# A minibinder on the strands and loops of RimM

The binder covers a patch of strands and loops on ribosome maturation factor RimM from Ignavibacteriota. Leucine, valine and proline side chains make much of this surface hydrophobic, with acidic residues alongside.

Target sequence: MSEYFLIGEIKSVINSNGFVSIKSYSDFPDKVLKLKEVFVDIFGDKRRFIIENIEYKKSFFVFKFKNFDSLETTEILVGKKIFVDNLRLPKLSSFEFYIHDLIGSKVYLENEFFGELIEVLQLPANDVYVVNSKEGKEVLVPAVKKIIKSFDSANKILIISSDFDYLEDEN

Starting binder: MSFEEIKKKFEEKLKNFSENARKYFEIIIPFVEEGKFGRFRQLLKLLKKYVKEVEDEEEYEELKIVVEILEELFEEFKKEEKQ

Structure prediction before any mutation:
């Protein structure tokens, strides 16, 4: 019950009425739009914040938190991280992976160790995972159904399909 | 004609494109500057593959231009490396 999952960061104050911009770590904006509350890390404490309004602006979210109605009170939130607890998470699909779980994961090409996931690039169509292969080369893996077989977030294990043809990119 | 001058020229050309189209350029182009050419080539290949699947006509047209720009920048970079 004490598990919190990072979903975003408050980047800036949008206006004097307490709206803030949110950098989202979720690839599923329709699920973020349904949130009614989040937890904000205030000096190491996860504080429950009620959401009055959410808007999506193609590449970022705009949130209005209840009782944060002025520039002064809202500015203190800039830079703070936003979490959900496991009771508020929708049931995950294969593409609802959190970046903090992905970074450092061991990547297997089917049954064979392939490398370590070191970076997630958030592109408009789909995320791209940057994997440092066991041979010391960077391999970019598209986060799509054809390629991603499974992700075990607890053990940080990502399994990808052998259908991924990464060898053509070395030349 | 420097890479920075060419980059700024294309940033101006793209400024009125959709945010999604500009984001591809903004994310991919720094890897040329950083010397991460393998990453650049792989991203360009992935973008070309995605463009073939785009159904929205405006998005398709914009992304084709982004691909052409990225290809041109890569070729200009290869010319500078020969110098």
């Amino acid at each position: 019950m004490s598990e919190y999952f990072l979903i975003g960061e408050i980047k800036s104050v949008i206006n004097s009425n307490g709206f803030v911009s949110i950098k989202s770590y979720s690839d599923f904006p329709d699920k973020v739009l349904k949130l009614k509350e989040v937890f904000v890390d205030i000096f190491g404490d996860k504080r429950r914040f009620i959401i009055e309004n959410i808007e999506y602006k193609k590449s970022f979210f705009v949130f209005k938190f209840k009782n944060f109605d002025s520039l002064e009170t809202t500015e203190i939130l800039v830079g703070k991280k936003i979490f959900v607890d496991n009771l508020r998470l929708p049931k995950l699909s294969s593409f609802e992976f959190y970046i903090h779980d992905l970074i450092g994961s061991k990547v297997y090409l089917e049954n064979e160790f392939f490398g370590e996931l070191i970076e997630v690039l958030q592109l408009p169509a789909n995320d791209v995972y940057v994997v440092n292969s066991k041979e010391g080369k960077e391999v970019l893996v598209p986060a799509v159904k054809k390629i991603i077989k499974s992700f075990d977030s607890a053990n940080k294990i990502l399994i990808i399909s052998s259908d991924f043809d990464y060898l053509e990119d070395e030349n | 004609m420097s890479f920075e001058e060419i980059k700024k020229k294309f940033e101006e050309k793209l400024k009125n494109f959709s945010e999604n189209a500009r984001k591809y350029f903004e994310i991919i182009i720094p890897f040329v500057e950083e010397g991460k050419f393998g990453r650049f080539r792989q991203l360009l290949k992935l973008l070309k593959k995605y463009v073939k699947e785009v159904e929205d006509e405006e998005e398709y047209e914009e992304l084709k231009i982004v691909v052409e720009i990225l290809e041109e920048l890569f070729e200009e970079f290869k010319k500078e490396e020969k110098q």

The binder has 83 residues, so any higher residue number belongs to the target. Its second helix lies against the target's Leu121 and the loop from Leu123 to Ala125, while its third covers Val128, Leu140 and Pro142. All structures and outcomes here come from computation, not experiment. Each variant is compared with the parent sequence, meaning the best design up to that point.

## 1. Lys45Arg + Lys49Met

With Lys45Arg + Lys49Met, the binder is expected to bind more tightly. In helix 3, Lys45 only grazes the target's Asp165 and Glu168, whereas arginine forms a salt bridge with Asp165, hydrogen bonds to its backbone and rests against Leu167. Position 49 makes no lasting contact either way, so arginine is the likelier contributor, though it is not tested alone. Both replacements enter the parent sequence.

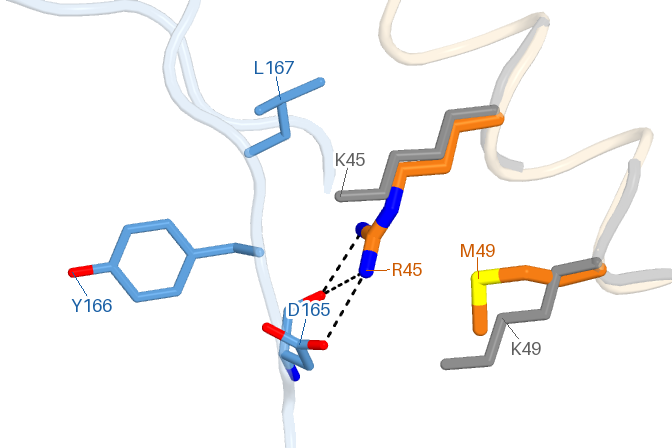
Lys45Arg + Lys49Met, with old side chains in gray, new ones in orange, and target residues Asp165, Tyr166 and Leu167 in blue. Dashes in these pictures mark polar contacts in a single prediction; the text follows the consensus of the predictions, so the two can differ.

## 2. Ser18Asp + Tyr50Ser

The predicted affinity with Ser18Asp + Tyr50Ser trails that of the parent sequence. Tyr50 in helix 3 leans on the target's Ala125, while the much smaller serine only brushes Asn126. Binder loop position 18 has no stable contact before or after. Losing the ring's packing could explain the decline, but the aspartate may share the cost.

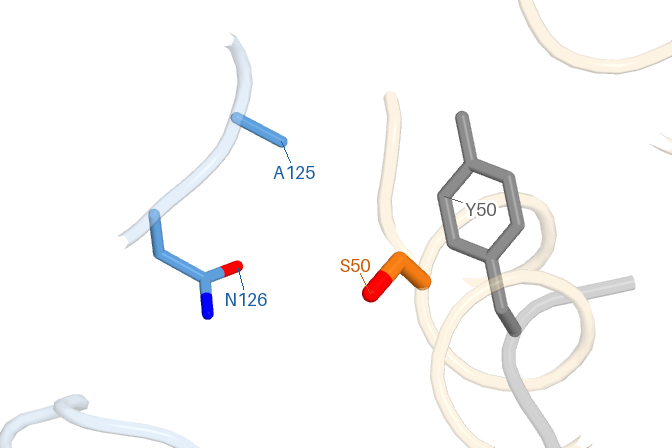
Tyr50Ser beside target residues Ala125 and Asn126.

## 3. Ala21Met + Glu53Asp

Ala21Met + Glu53Asp does essentially nothing to modelled binding, and the parent sequence stays. Neither position, in helices 2 and 3 respectively, holds a contact in either model. Nearby packing rearranges, with the binder's Leu43 losing Leu121 and Val128 and its Leu46 gaining Leu140, to no evident net effect.

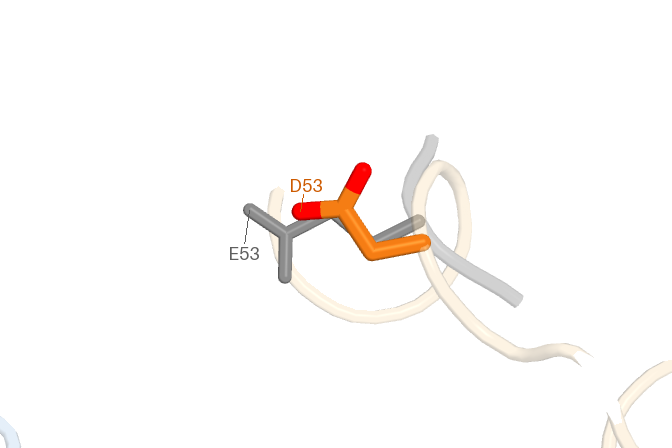
Glu53Asp, with no target residue near enough to draw.

## 4. Lys23His + Tyr24Trp

After Lys23His + Tyr24Trp, the predicted affinity is much lower. These helix 2 residues face the target loop. His23 keeps the contact with Pro124 and adds a hydrogen bond to the Gln122 backbone. Trp24 still covers Leu123 and Pro124 but lacks tyrosine's hydrogen bond to the Ala125 backbone. That loss, or the bulk of the indole, may outweigh anything histidine adds.

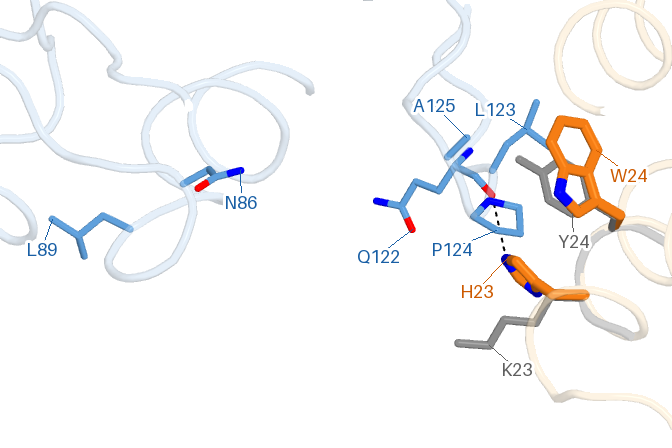
Lys23His + Tyr24Trp with target residues including Gln122, Leu123, Pro124 and Ala125.

## 5. Ser18Asp + Lys23Leu

With Ser18Asp + Lys23Leu, the binder is expected to bind less tightly. Leucine meets the target's Pro124 as lysine does, and Asp18 again finds no partner. Elsewhere, the binder's Arg39 loses its packing against Leu140, but contacts at the replaced positions do not explain the result.

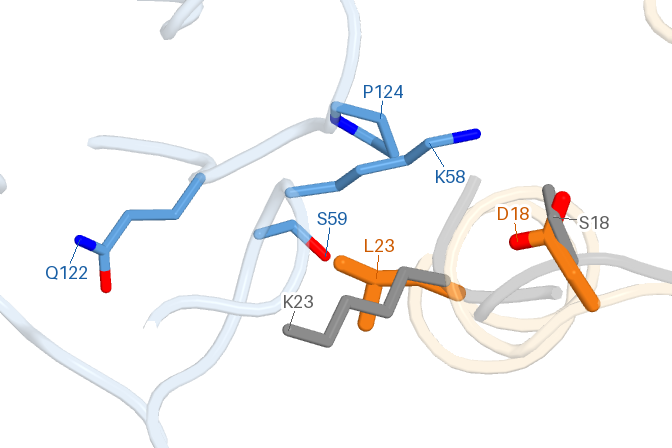
Ser18Asp + Lys23Leu with target residues Lys58, Ser59, Gln122 and Pro124.

## 6. Ser18Asp + Glu19Ala

The computed affinity with Ser18Asp + Glu19Ala falls below the parent's. Neither position, where the binder's loop enters helix 2, engages the target before or after. All three variants carrying Asp18 fare worse, which suggests an indirect cost, perhaps at the start of the helix, although each has a second replacement.

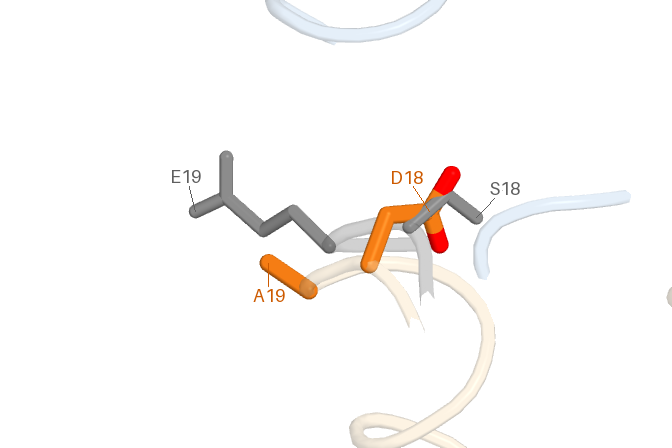
Ser18Asp + Glu19Ala, with no target residue close enough to show.

## 7. Arg45Met + Leu46Asp

Arg45Met + Leu46Asp sharply reduces predicted binding. Methionine still touches the target's Leu167 but gives up both polar links to Asp165. Next door in helix 3, Leu46 sits against Val128 and Pro142, which aspartate scarcely reaches. Removing a salt bridge and placing a carboxylate by a hydrophobic patch could both be costly.

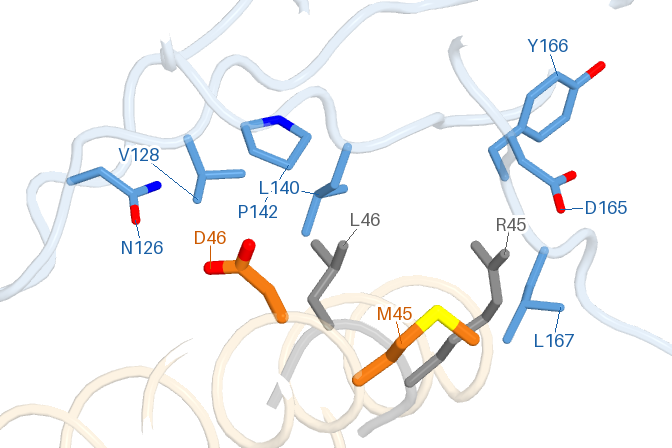
Arg45Met + Leu46Asp with target residues including Val128, Pro142, Asp165 and Leu167.

## 8. Glu19Leu + Leu43Arg

After Glu19Leu + Leu43Arg, the expected affinity is far lower. The binder cannot be placed reliably, so its new contacts are unknown. In the parent, Glu19 has no stable partner, while Leu43 in helix 3 nestles among the target's Leu121, Val128 and Leu140. A long, charged side chain probably fits poorly in such nonpolar surroundings.

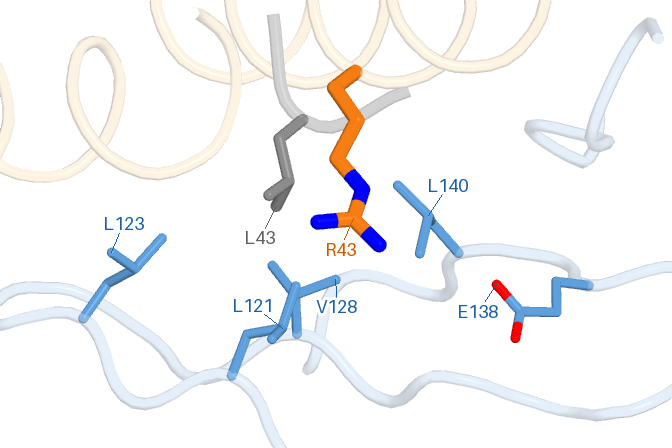
Leu43Arg with target residues Leu121, Leu123, Val128, Glu138 and Leu140.

## 9. Phe31Ser + Arg41Ile

With Phe31Ser + Arg41Ile, the binder is expected to bind about as tightly, and the parent is retained. Serine in helix 2 gives up phenylalanine's contact with the target's Leu121, and isoleucine in helix 3 loses arginine's glancing touch on Asn171. Both contacts appear dispensable.

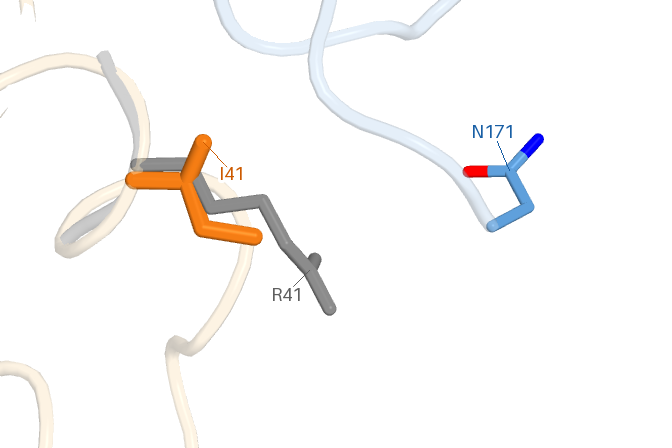
Arg41Ile near target residue Asn171.

## 10. Ile27Thr + Leu43Phe

The modelled affinity with Ile27Thr + Leu43Phe roughly equals the parent's, so neither is carried forward. Thr27 in helix 2 keeps the target's Leu123 and adds Leu121. Phe43 keeps Leu140 and trades Leu121 and Val128 for Leu123, while the binder's Lys36 gains a salt bridge to Glu138. In this combination, position 43 seems to tolerate a larger residue that remains hydrophobic.

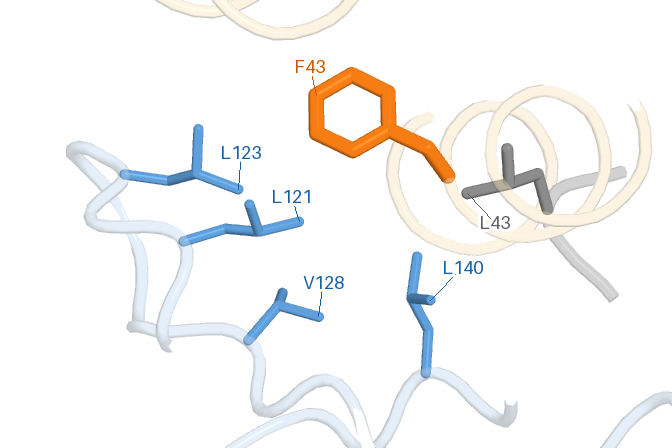
Leu43Phe among target residues Leu121, Leu123, Val128 and Leu140.

## 11. Glu19Phe + Leu46Val

Glu19Phe + Leu46Val reduces predicted binding. Phe19, like the glutamate, makes no lasting contact. Valine still meets the target's Val128 and Pro142, but the binder shifts and its Phe31 leaves Leu121. Perhaps the shorter side chain keeps those contacts only at the expense of the fit elsewhere.

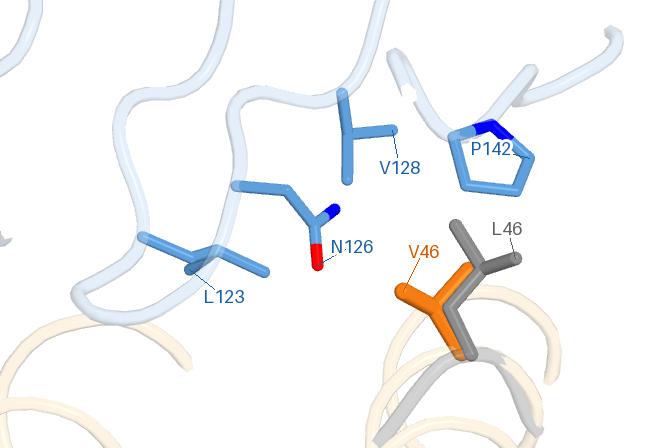
Leu46Val with target residues Leu123, Asn126, Val128 and Pro142.

## 12. Arg39Lys + Arg45Gln

After Arg39Lys + Arg45Gln, the computed affinity is much lower. No trustworthy placement emerges, so only the parent's contacts can guide us. There, Arg39 in helix 3 forms salt bridges with the target's Glu119 and Glu138, and Arg45 pairs with Asp165. Lysine keeps the charge but lacks the broad guanidinium group suited to spanning two carboxylates, and glutamine is neutral. Either replacement could be responsible.

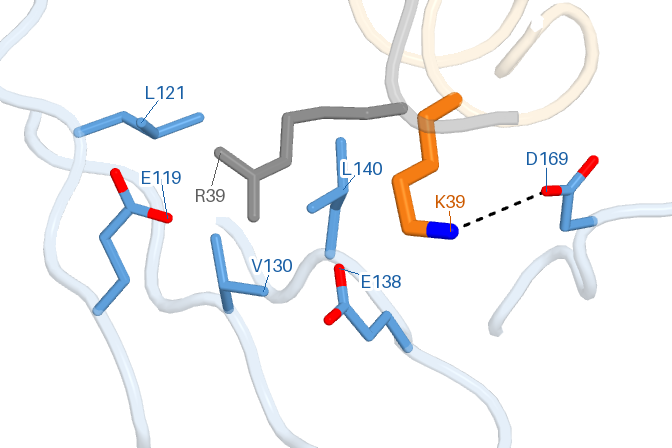
Arg39Lys with target residues including Glu119, Val130, Glu138 and Leu140.

## 13. Glu19Asp + Leu46Ala

With Glu19Asp + Leu46Ala, the binder is expected to bind far less tightly. Position 19 again has no partner. Alanine loses the target's Val128 and only skims Pro142, probably leaving the patch under position 46 poorly covered. This fits the milder decline in the valine variant.

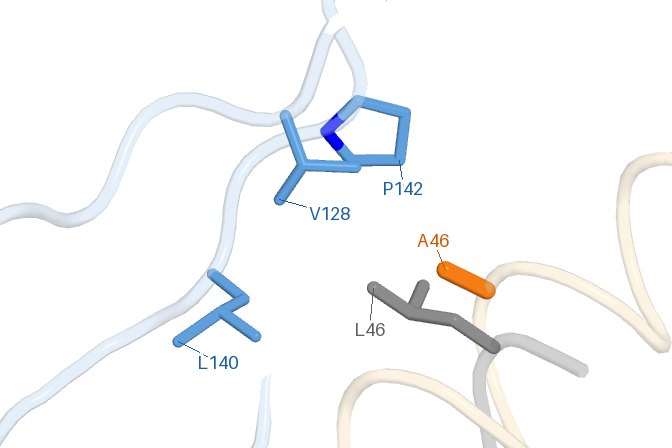
Leu46Ala facing target residues Val128, Leu140 and Pro142.

## 14. Asn20Val + Gln42Val

The predicted affinity with Asn20Val + Gln42Val falls far short of the parent's. Position 20 in helix 2 touches the target's Pro124 either way. Gln42 in helix 3 hydrogen bonds to the backbone of Glu138, Leu140 and Leu167, whereas valine offers only packing. The binder's Arg45 also loses its links to Asp165, and Leu46 loses Val128, so glutamine may help seat this stretch of helix.

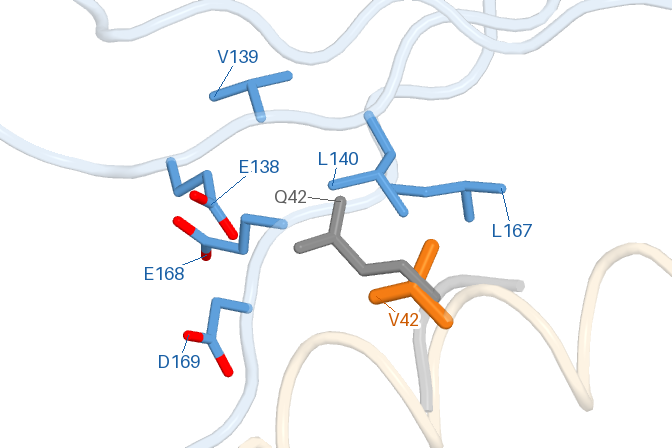
Gln42Val with target residues including Glu138, Leu140, Leu167 and Asp169.

## 15. Tyr24Glu + Leu46Ile

Tyr24Glu + Leu46Ile improves predicted binding, and both replacements are kept. Glutamate preserves tyrosine's packing against the target's Leu123 and Pro124 and the hydrogen bond to the Ala125 backbone, so a ring seems unnecessary here. Isoleucine retains Val128 and Pro142 and adds Leu140. The binder's Ile28 also gains Leu123, while Phe31 leaves Leu121. Fuller packing at position 46 is a plausible cause, but the two effects cannot be separated.

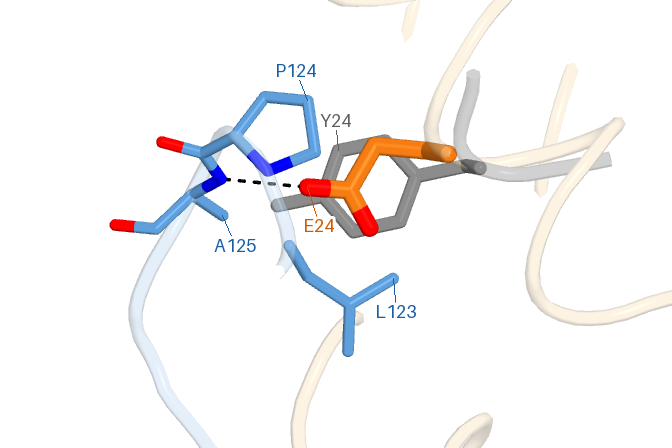
Tyr24Glu against target residues Leu123, Pro124 and Ala125.

## What this target wants from a binder

The best design overall carries Tyr24Glu + Lys45Arg + Leu46Ile + Lys49Met. It is predicted to bind far better than the starting binder, and its interface is modelled with confidence.

Final binder: MSFEEIKKKFEEKLKNFSENARKEFEIIIPFVEEGKFGRFRQLLRILKMYVKEVEDEEEYEELKIVVEILEELFEEFKKEEKQ

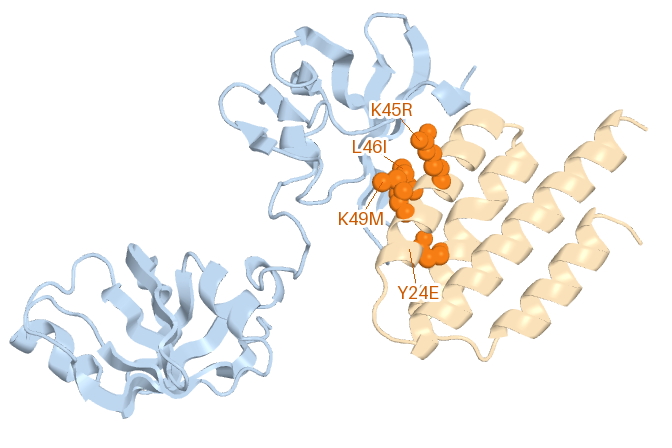
The whole final complex, with the target in pale blue, the binder in pale orange and side chains that differ from the start as orange spheres.

Because the replacements come in pairs, preferences at single positions are inferences. The predictions favor a hydrophobic center on binder helix 3: leucine or possibly phenylalanine at 43, and isoleucine or leucine at 46, over the target's Val128, Leu140 and Pro142. Around it they favor Arg39 between Glu119 and Glu138, Gln42 bonded to the strand backbone, and Arg45 paired with Asp165. On helix 2, they favor a residue at 24 that both lies against the target loop and hydrogen bonds to Ala125, as glutamate and tyrosine do.

Binder positions 21, 31, 41 and 53 look more forgiving, although Glu53 pairs with the target's Lys146 in the final model. The predictions argue against charge at 43 or 46, a shorter side chain at 46, tryptophan at 24, aspartate at 18, and giving up the polar contacts at 39, 42 and 45.